Antibody mutations against ABC-three component system middle component 6

An aspartate sits on a helix among aromatic and aliphatic side chains, a negative charge in a largely hydrophobic site. It belongs to our target, ABC-three component system middle component 6 from Marinobacter, and the binder is an antibody Fv. All structures and outcomes here are computed by a model: plausible, but not verified by measurement.

Target: MLLPSKSTRSSESIFCIASFVCNYIKDEEKTFDDVLEYLAEEYPKRVGVESLVLVFDFLYIIGKIEVSGDSFRIKL

Starting design: VH: EVQLQQSGAELVKPGASVKLSCKASGYTSTDYIFYWVKQRPGQGPEWIGEIDLEDGETKFNEKFKSKATLTVDKSSSTAYIQLSSLTSEDSAVYYCSSNPDEDSYSSIFYYWGQGTTLTVSS VL: DVVMTQTPKFLLVSAGDRVTITCKASQSVLMRLAWYQQKPGQSPKLLIYYARIRFTGVPDRFTGSGYGTDFTFTISAVQAEDLAVYFCQQSSGGTVTFGGGTKLEIK

The aspartate is D57. Binder residues are marked VH or VL and numbered sequentially along each chain; unmarked residues are the target's. Each round mutates the best design so far, called the parent.

1. What does VL Y50Q do in CDR-L2, where the tyrosine lies against V49, E50 and V53 and hydrogen-bonds to E50? Prediction: A large loss, so the parent stays. The model finds no reliable binding arrangement. Glutamine can hydrogen-bond, but probably cannot replace the ring's broad surface.

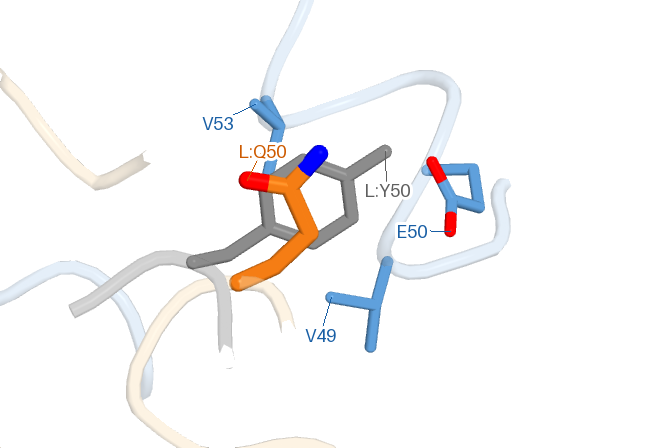
VL Y50Q near V49, E50 and V53, with the old side chain gray, the new one orange and target residues blue. Dashes in these pictures mark polar contacts in a single prediction; the discussion ignores those that don't recur across predictions.

2. What happens when VH F34I is paired with VL R32H? The phenylalanine has no lasting target contact, and the arginine forms a salt bridge with D57. Prediction: Binding is improved, and both mutations enter the parent. VH I34 stays off the target, while VL H32 hydrogen-bonds to D57. The salt bridge appears dispensable, but neither mutation can be credited alone.

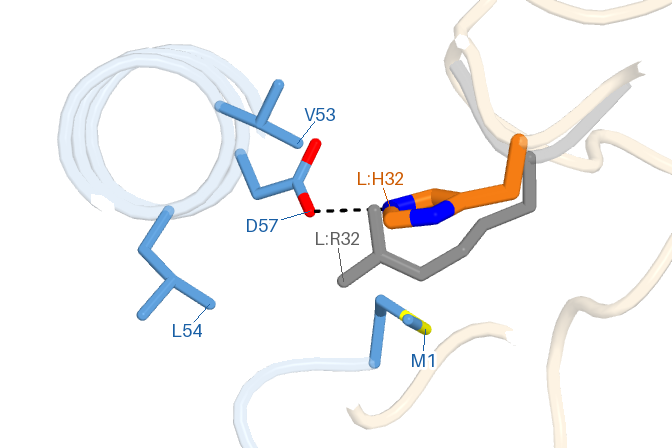
VL R32H with M1, V53, L54 and D57.

3. How does VH I33M fare, at a CDR-H1 position without steady target contact? Prediction: It is tolerated but brings no gain, and is not kept. Methionine also fails to engage the target, which may explain the indifference.

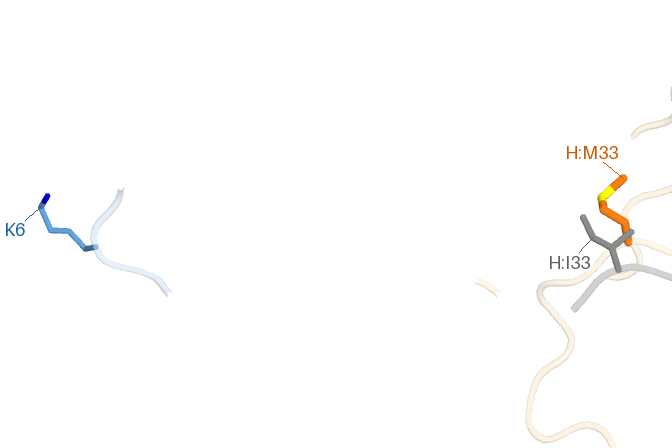
VH I33M with K6.

4. What follows from VH D52S in CDR-H2 together with VH S106Y in CDR-H3? Neither original residue consistently touches the target. Prediction: The pair destabilizes the complex and is dropped. VH S52 remains out of contact, and VH Y106 only grazes D57. These contacts do not explain the loss or show which mutation causes it.

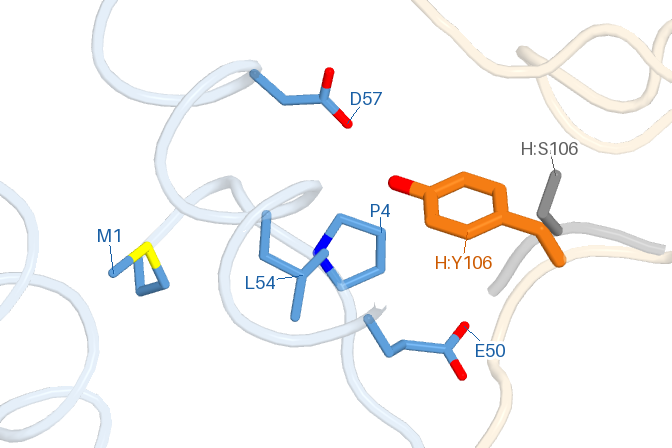
VH S106Y with M1, P4, E50, L54 and D57.

5. Does side-chain shape matter in VL I53L, where the CDR-L2 isoleucine rests on F32 and V49? Prediction: The mutation is advantageous and is carried forward. Leucine touches the same residues, and framework residue VL Y67 gains a hydrogen bond to the D57 backbone. Moving the branch point outward may let the light chain settle more snugly.

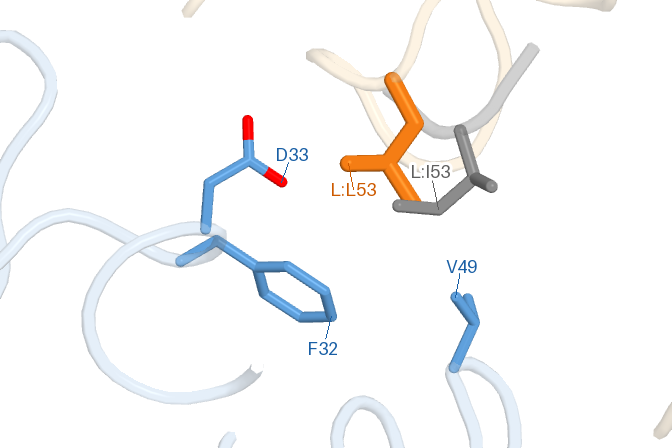
VL I53L with F32, D33 and V49.

6. What is the effect of VH S104Y, at a CDR-H3 serine that just brushes E50? Prediction: Binding is greatly reduced, and the parent stands. The tyrosine lies against K6, and VL H32 gains packing on D57, but VH Y105 loses L54 and VL L30 loses I61. VH D103 replaces VH D101 near the like-charged E50. The bulky ring seems to unsettle neighboring hydrophobic contacts.

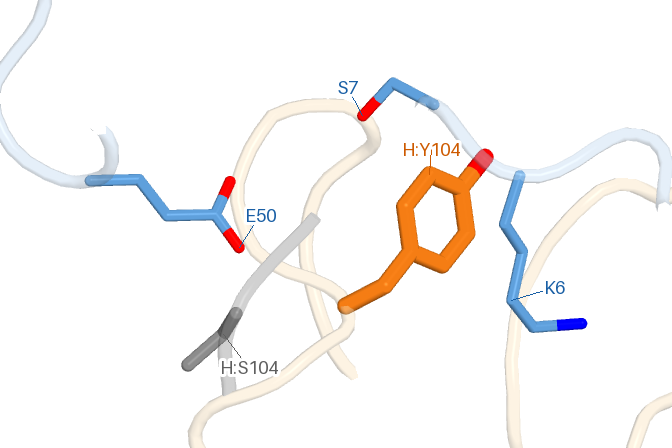
VH S104Y with K6, S7 and E50.

7. How does VL L53Y compare with the leucine that sits on F32 and V49? Prediction: It is highly damaging, so leucine stays. Tyrosine keeps both contacts and adds a hydrogen bond to D33. However, VL L30 loses I61, VL R52 loses F72, and VL Y67 loses its bond to the F56 backbone. The ring is probably too large to let the rest of the chain seat properly.

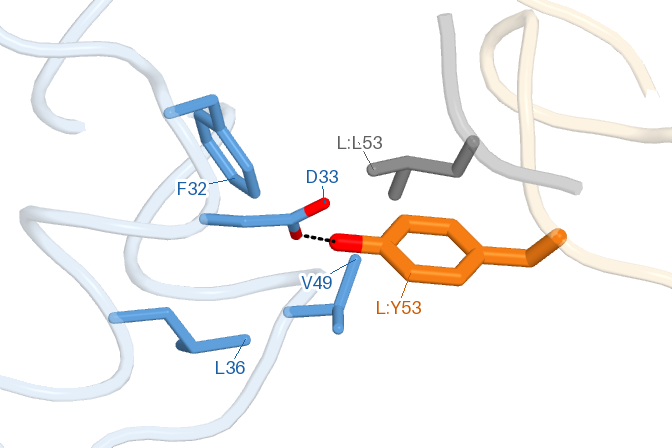
VL L53Y with F32, D33, L36 and V49.

8. What does VL L30R do in CDR-L1, where leucine covers D57, Y60 and I61? Prediction: It sharply weakens binding and is discarded. Arginine forms a salt bridge with D57 and still touches Y60, and VL H32 gains packing on D57. Yet the I61 contact disappears, along with VL R52's contact with F72 and VL Y67's bonds to the target backbone. The charge pair apparently cannot repay the lost fit.

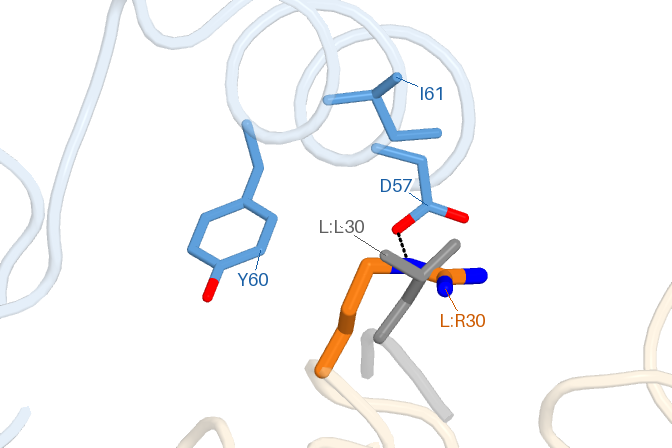
VL L30R with D57, Y60 and I61.

9. What comes of VL M31Q, given that this CDR-L1 methionine packs against F32 and V53? Prediction: The complex is stabilized, and the mutant becomes the parent. Glutamine gives up F32 but stays against V53, and hydrogen-bonds to both the V53 backbone and the D57 side chain. VL Y67 also gains packing on F56. The amide likely satisfies polar groups that methionine cannot.

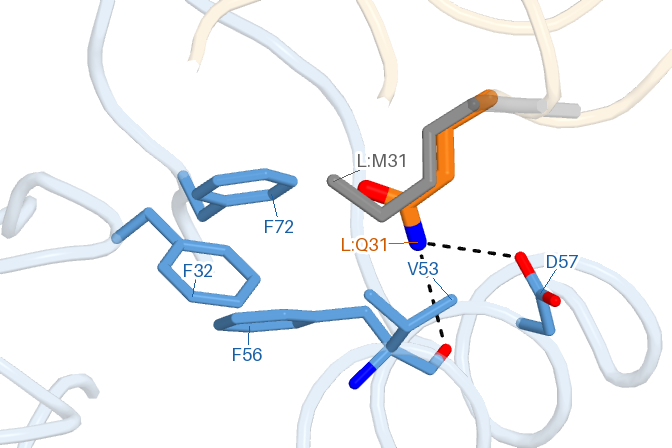
VL M31Q with F32, V53, F56, D57 and F72.

10. How do VH Y105K and VL Y50K behave together? VH Y105 rests on E50 and L54, and its backbone hydrogen-bonds to E50; VL Y50 covers V49, E50 and V53 and also bonds to E50. Prediction: The pair is severely damaging and is not kept. No dependable structure of the complex emerges. Attraction to acidic E50 presumably cannot offset removing both rings, though each mutation's share is unknown.

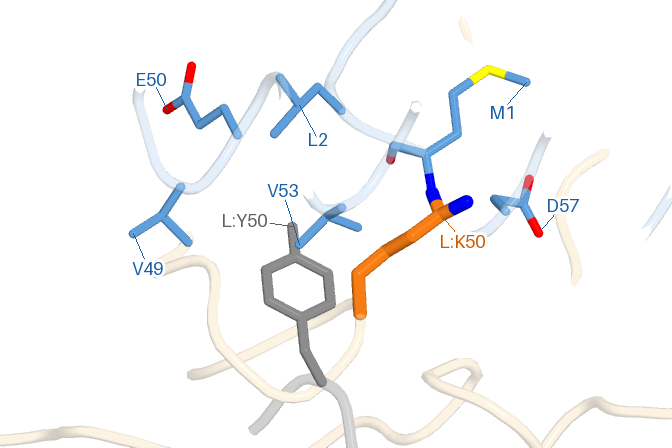
VL Y50K with V49, E50, V53 and D57.

11. Does charge matter in VH D103N, where the CDR-H3 aspartate makes only glancing contact with E50? Prediction: Binding is essentially unchanged, and the parent stays. Asparagine has no steady target contact, while VL R52 picks up F32. Any repulsion between the aspartate and E50 is probably minor.

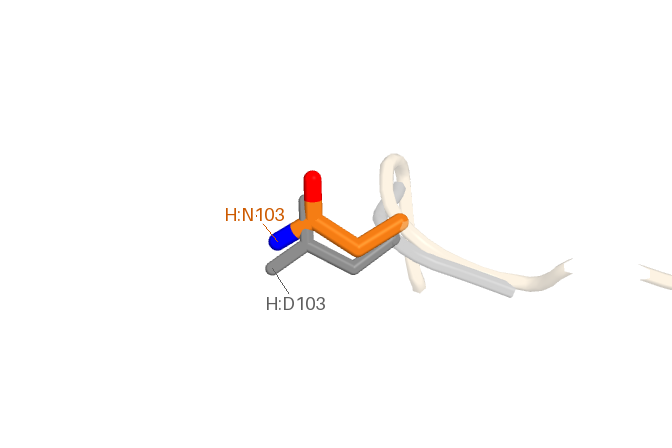
VH D103N, with no target residue close enough to draw.

12. And what of VH D103S, at that same aspartate skimming E50? Prediction: The mutation is tolerated, without a gain to carry forward. Serine likewise only skims E50, suggesting that this position is peripheral.

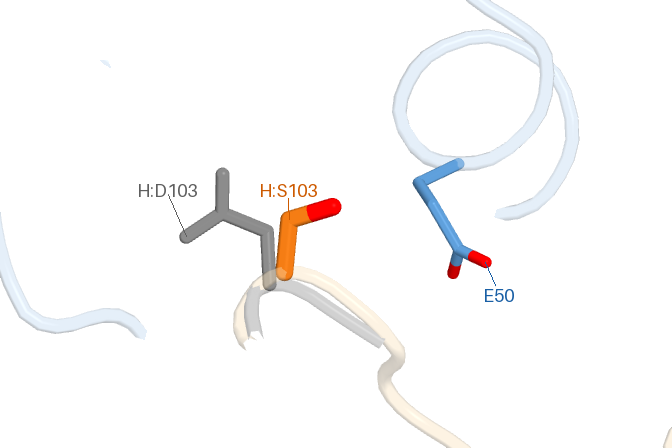
VH D103S with E50.

13. What does VL Y50F change, when the tyrosine packs on V49, E50 and V53 and hydrogen-bonds to E50? Prediction: Binding is reduced, so tyrosine is retained. Phenylalanine preserves the packing but lacks the hydrogen bond. Although VH S104 now bonds to E50, the tyrosine hydroxyl appears to be the more useful partner.

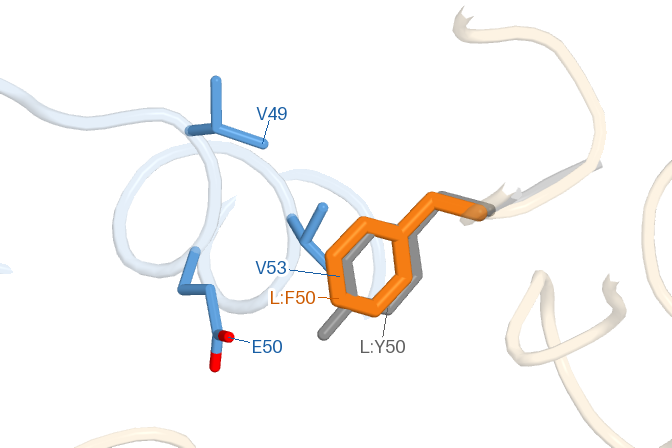
VL Y50F with V49, E50 and V53.

14. How does the same substitution fare as VH Y105F, where tyrosine touches E50 and L54 and makes a backbone hydrogen bond to E50? Prediction: Binding is about the same, and the parent is kept. Phenylalanine holds on to L54 but loses the E50 contacts. The ring against L54 may therefore matter more than the hydroxyl.

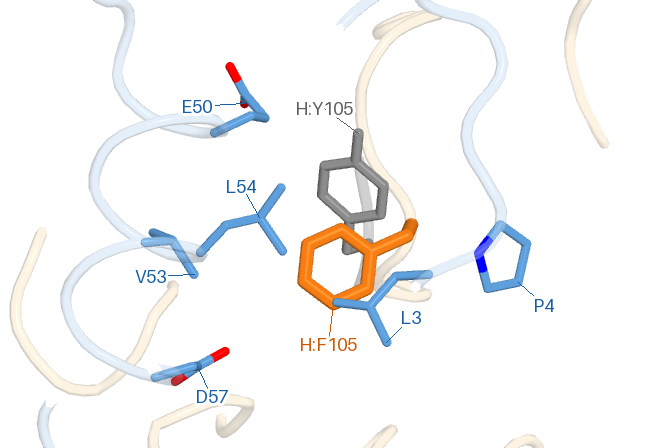
VH Y105F with E50, V53, L54 and D57.

15. What results from combining VL Q31F and VL Y50D? The glutamine packs on V53 and bonds to its backbone and to D57; the tyrosine spans V49, E50 and V53 and bonds to E50. Prediction: The complex is greatly destabilized, and both are dropped. The model cannot place the binder with confidence. Phenylalanine lacks the amide's hydrogen bonds, and aspartate may repel E50, so either or both could be responsible.

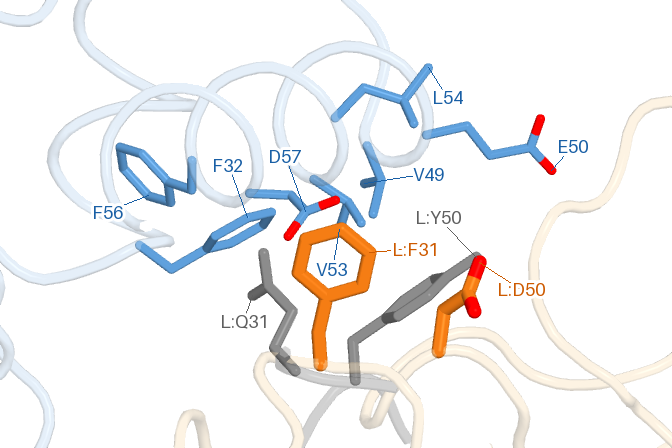
VL Q31F and VL Y50D with V49, E50, V53 and D57.

16. What does VL Y50T do in place of the ring that meets V49, E50 and V53 and bonds to E50? Prediction: A large loss, leaving the parent in place. The binder shifts, and threonine touches only V53. It has a hydroxyl, but is probably too short to reach E50 or cover V49.

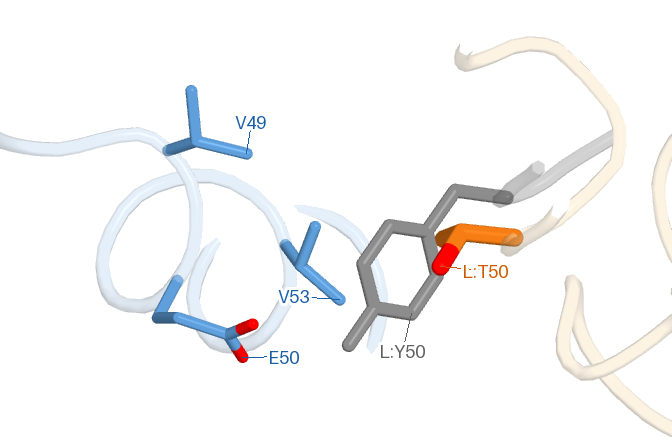
VL Y50T with V49, E50 and V53.

17. How does VL Y50W compare with tyrosine's packing on V49, E50 and V53 and its hydrogen bond to E50? Prediction: It weakens binding greatly and is not adopted. Tryptophan touches the same residues without the hydrogen bond, and the binder moves. VL R52 gains F32, while VH Y105 loses its backbone bond to E50. The larger ring seems to fit only by displacing the antibody.

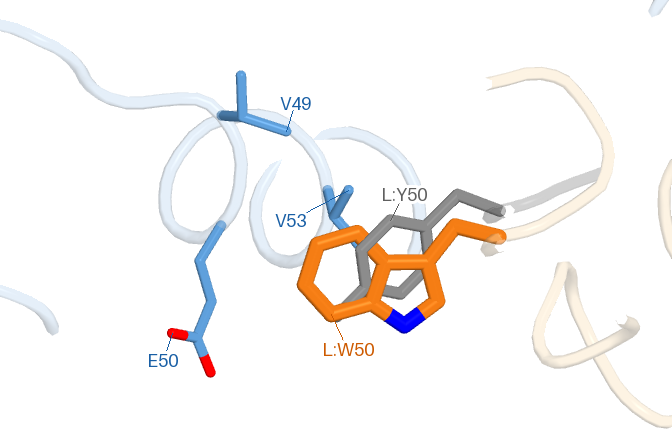
VL Y50W with V49, E50 and V53.

The best design is the parent from round 9, carrying VH F34I, VL M31Q, VL R32H and VL I53L. Its predicted binding is greatly improved over the start, and its interface is modelled with confidence.

Final design: VH: EVQLQQSGAELVKPGASVKLSCKASGYTSTDYIIYWVKQRPGQGPEWIGEIDLEDGETKFNEKFKSKATLTVDKSSSTAYIQLSSLTSEDSAVYYCSSNPDEDSYSSIFYYWGQGTTLTVSS VL: DVVMTQTPKFLLVSAGDRVTITCKASQSVLQHLAWYQQKPGQSPKLLIYYARLRFTGVPDRFTGSGYGTDFTFTISAVQAEDLAVYFCQQSSGGTVTFGGGTKLEIK

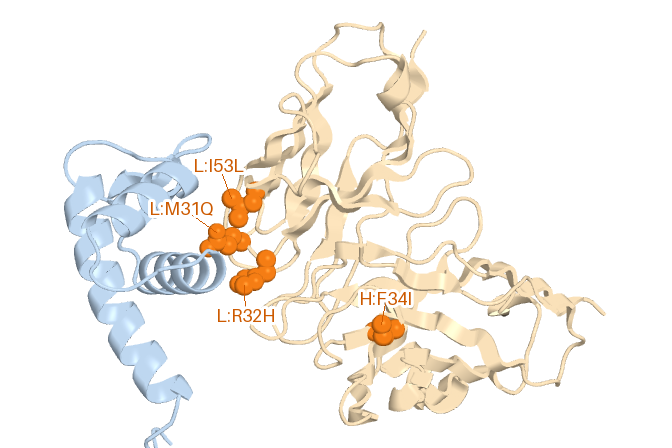
The final complex, with the target pale blue, the binder pale orange and side chains that differ from the start as orange spheres.

What does this target want? The predictions favor close packing on its helices, mostly by the light chain, with well-placed hydrogen bonds to its acidic residues. VL 50 calls for tyrosine, whose ring covers V49 and V53 while its hydroxyl reaches E50. Leucine suits VL 30, against Y60 and I61, and VL 53, against F32. D57 is well served by glutamine at VL 31, with histidine at VL 32 alongside, though the histidine is never tested alone. At VH 105, tyrosine or phenylalanine can cover L54. Framework VL Y67, never mutated here, bonds to D57 and the helix backbone and packs on F56, Y60, V67 and F72.

The predictions leave some freedom at VH 33 and VH 103. They disfavor replacing VL Y50, putting bulky tyrosine at VL 53 or VH 104, and trading the hydrophobic fit of VL L30 for a salt bridge.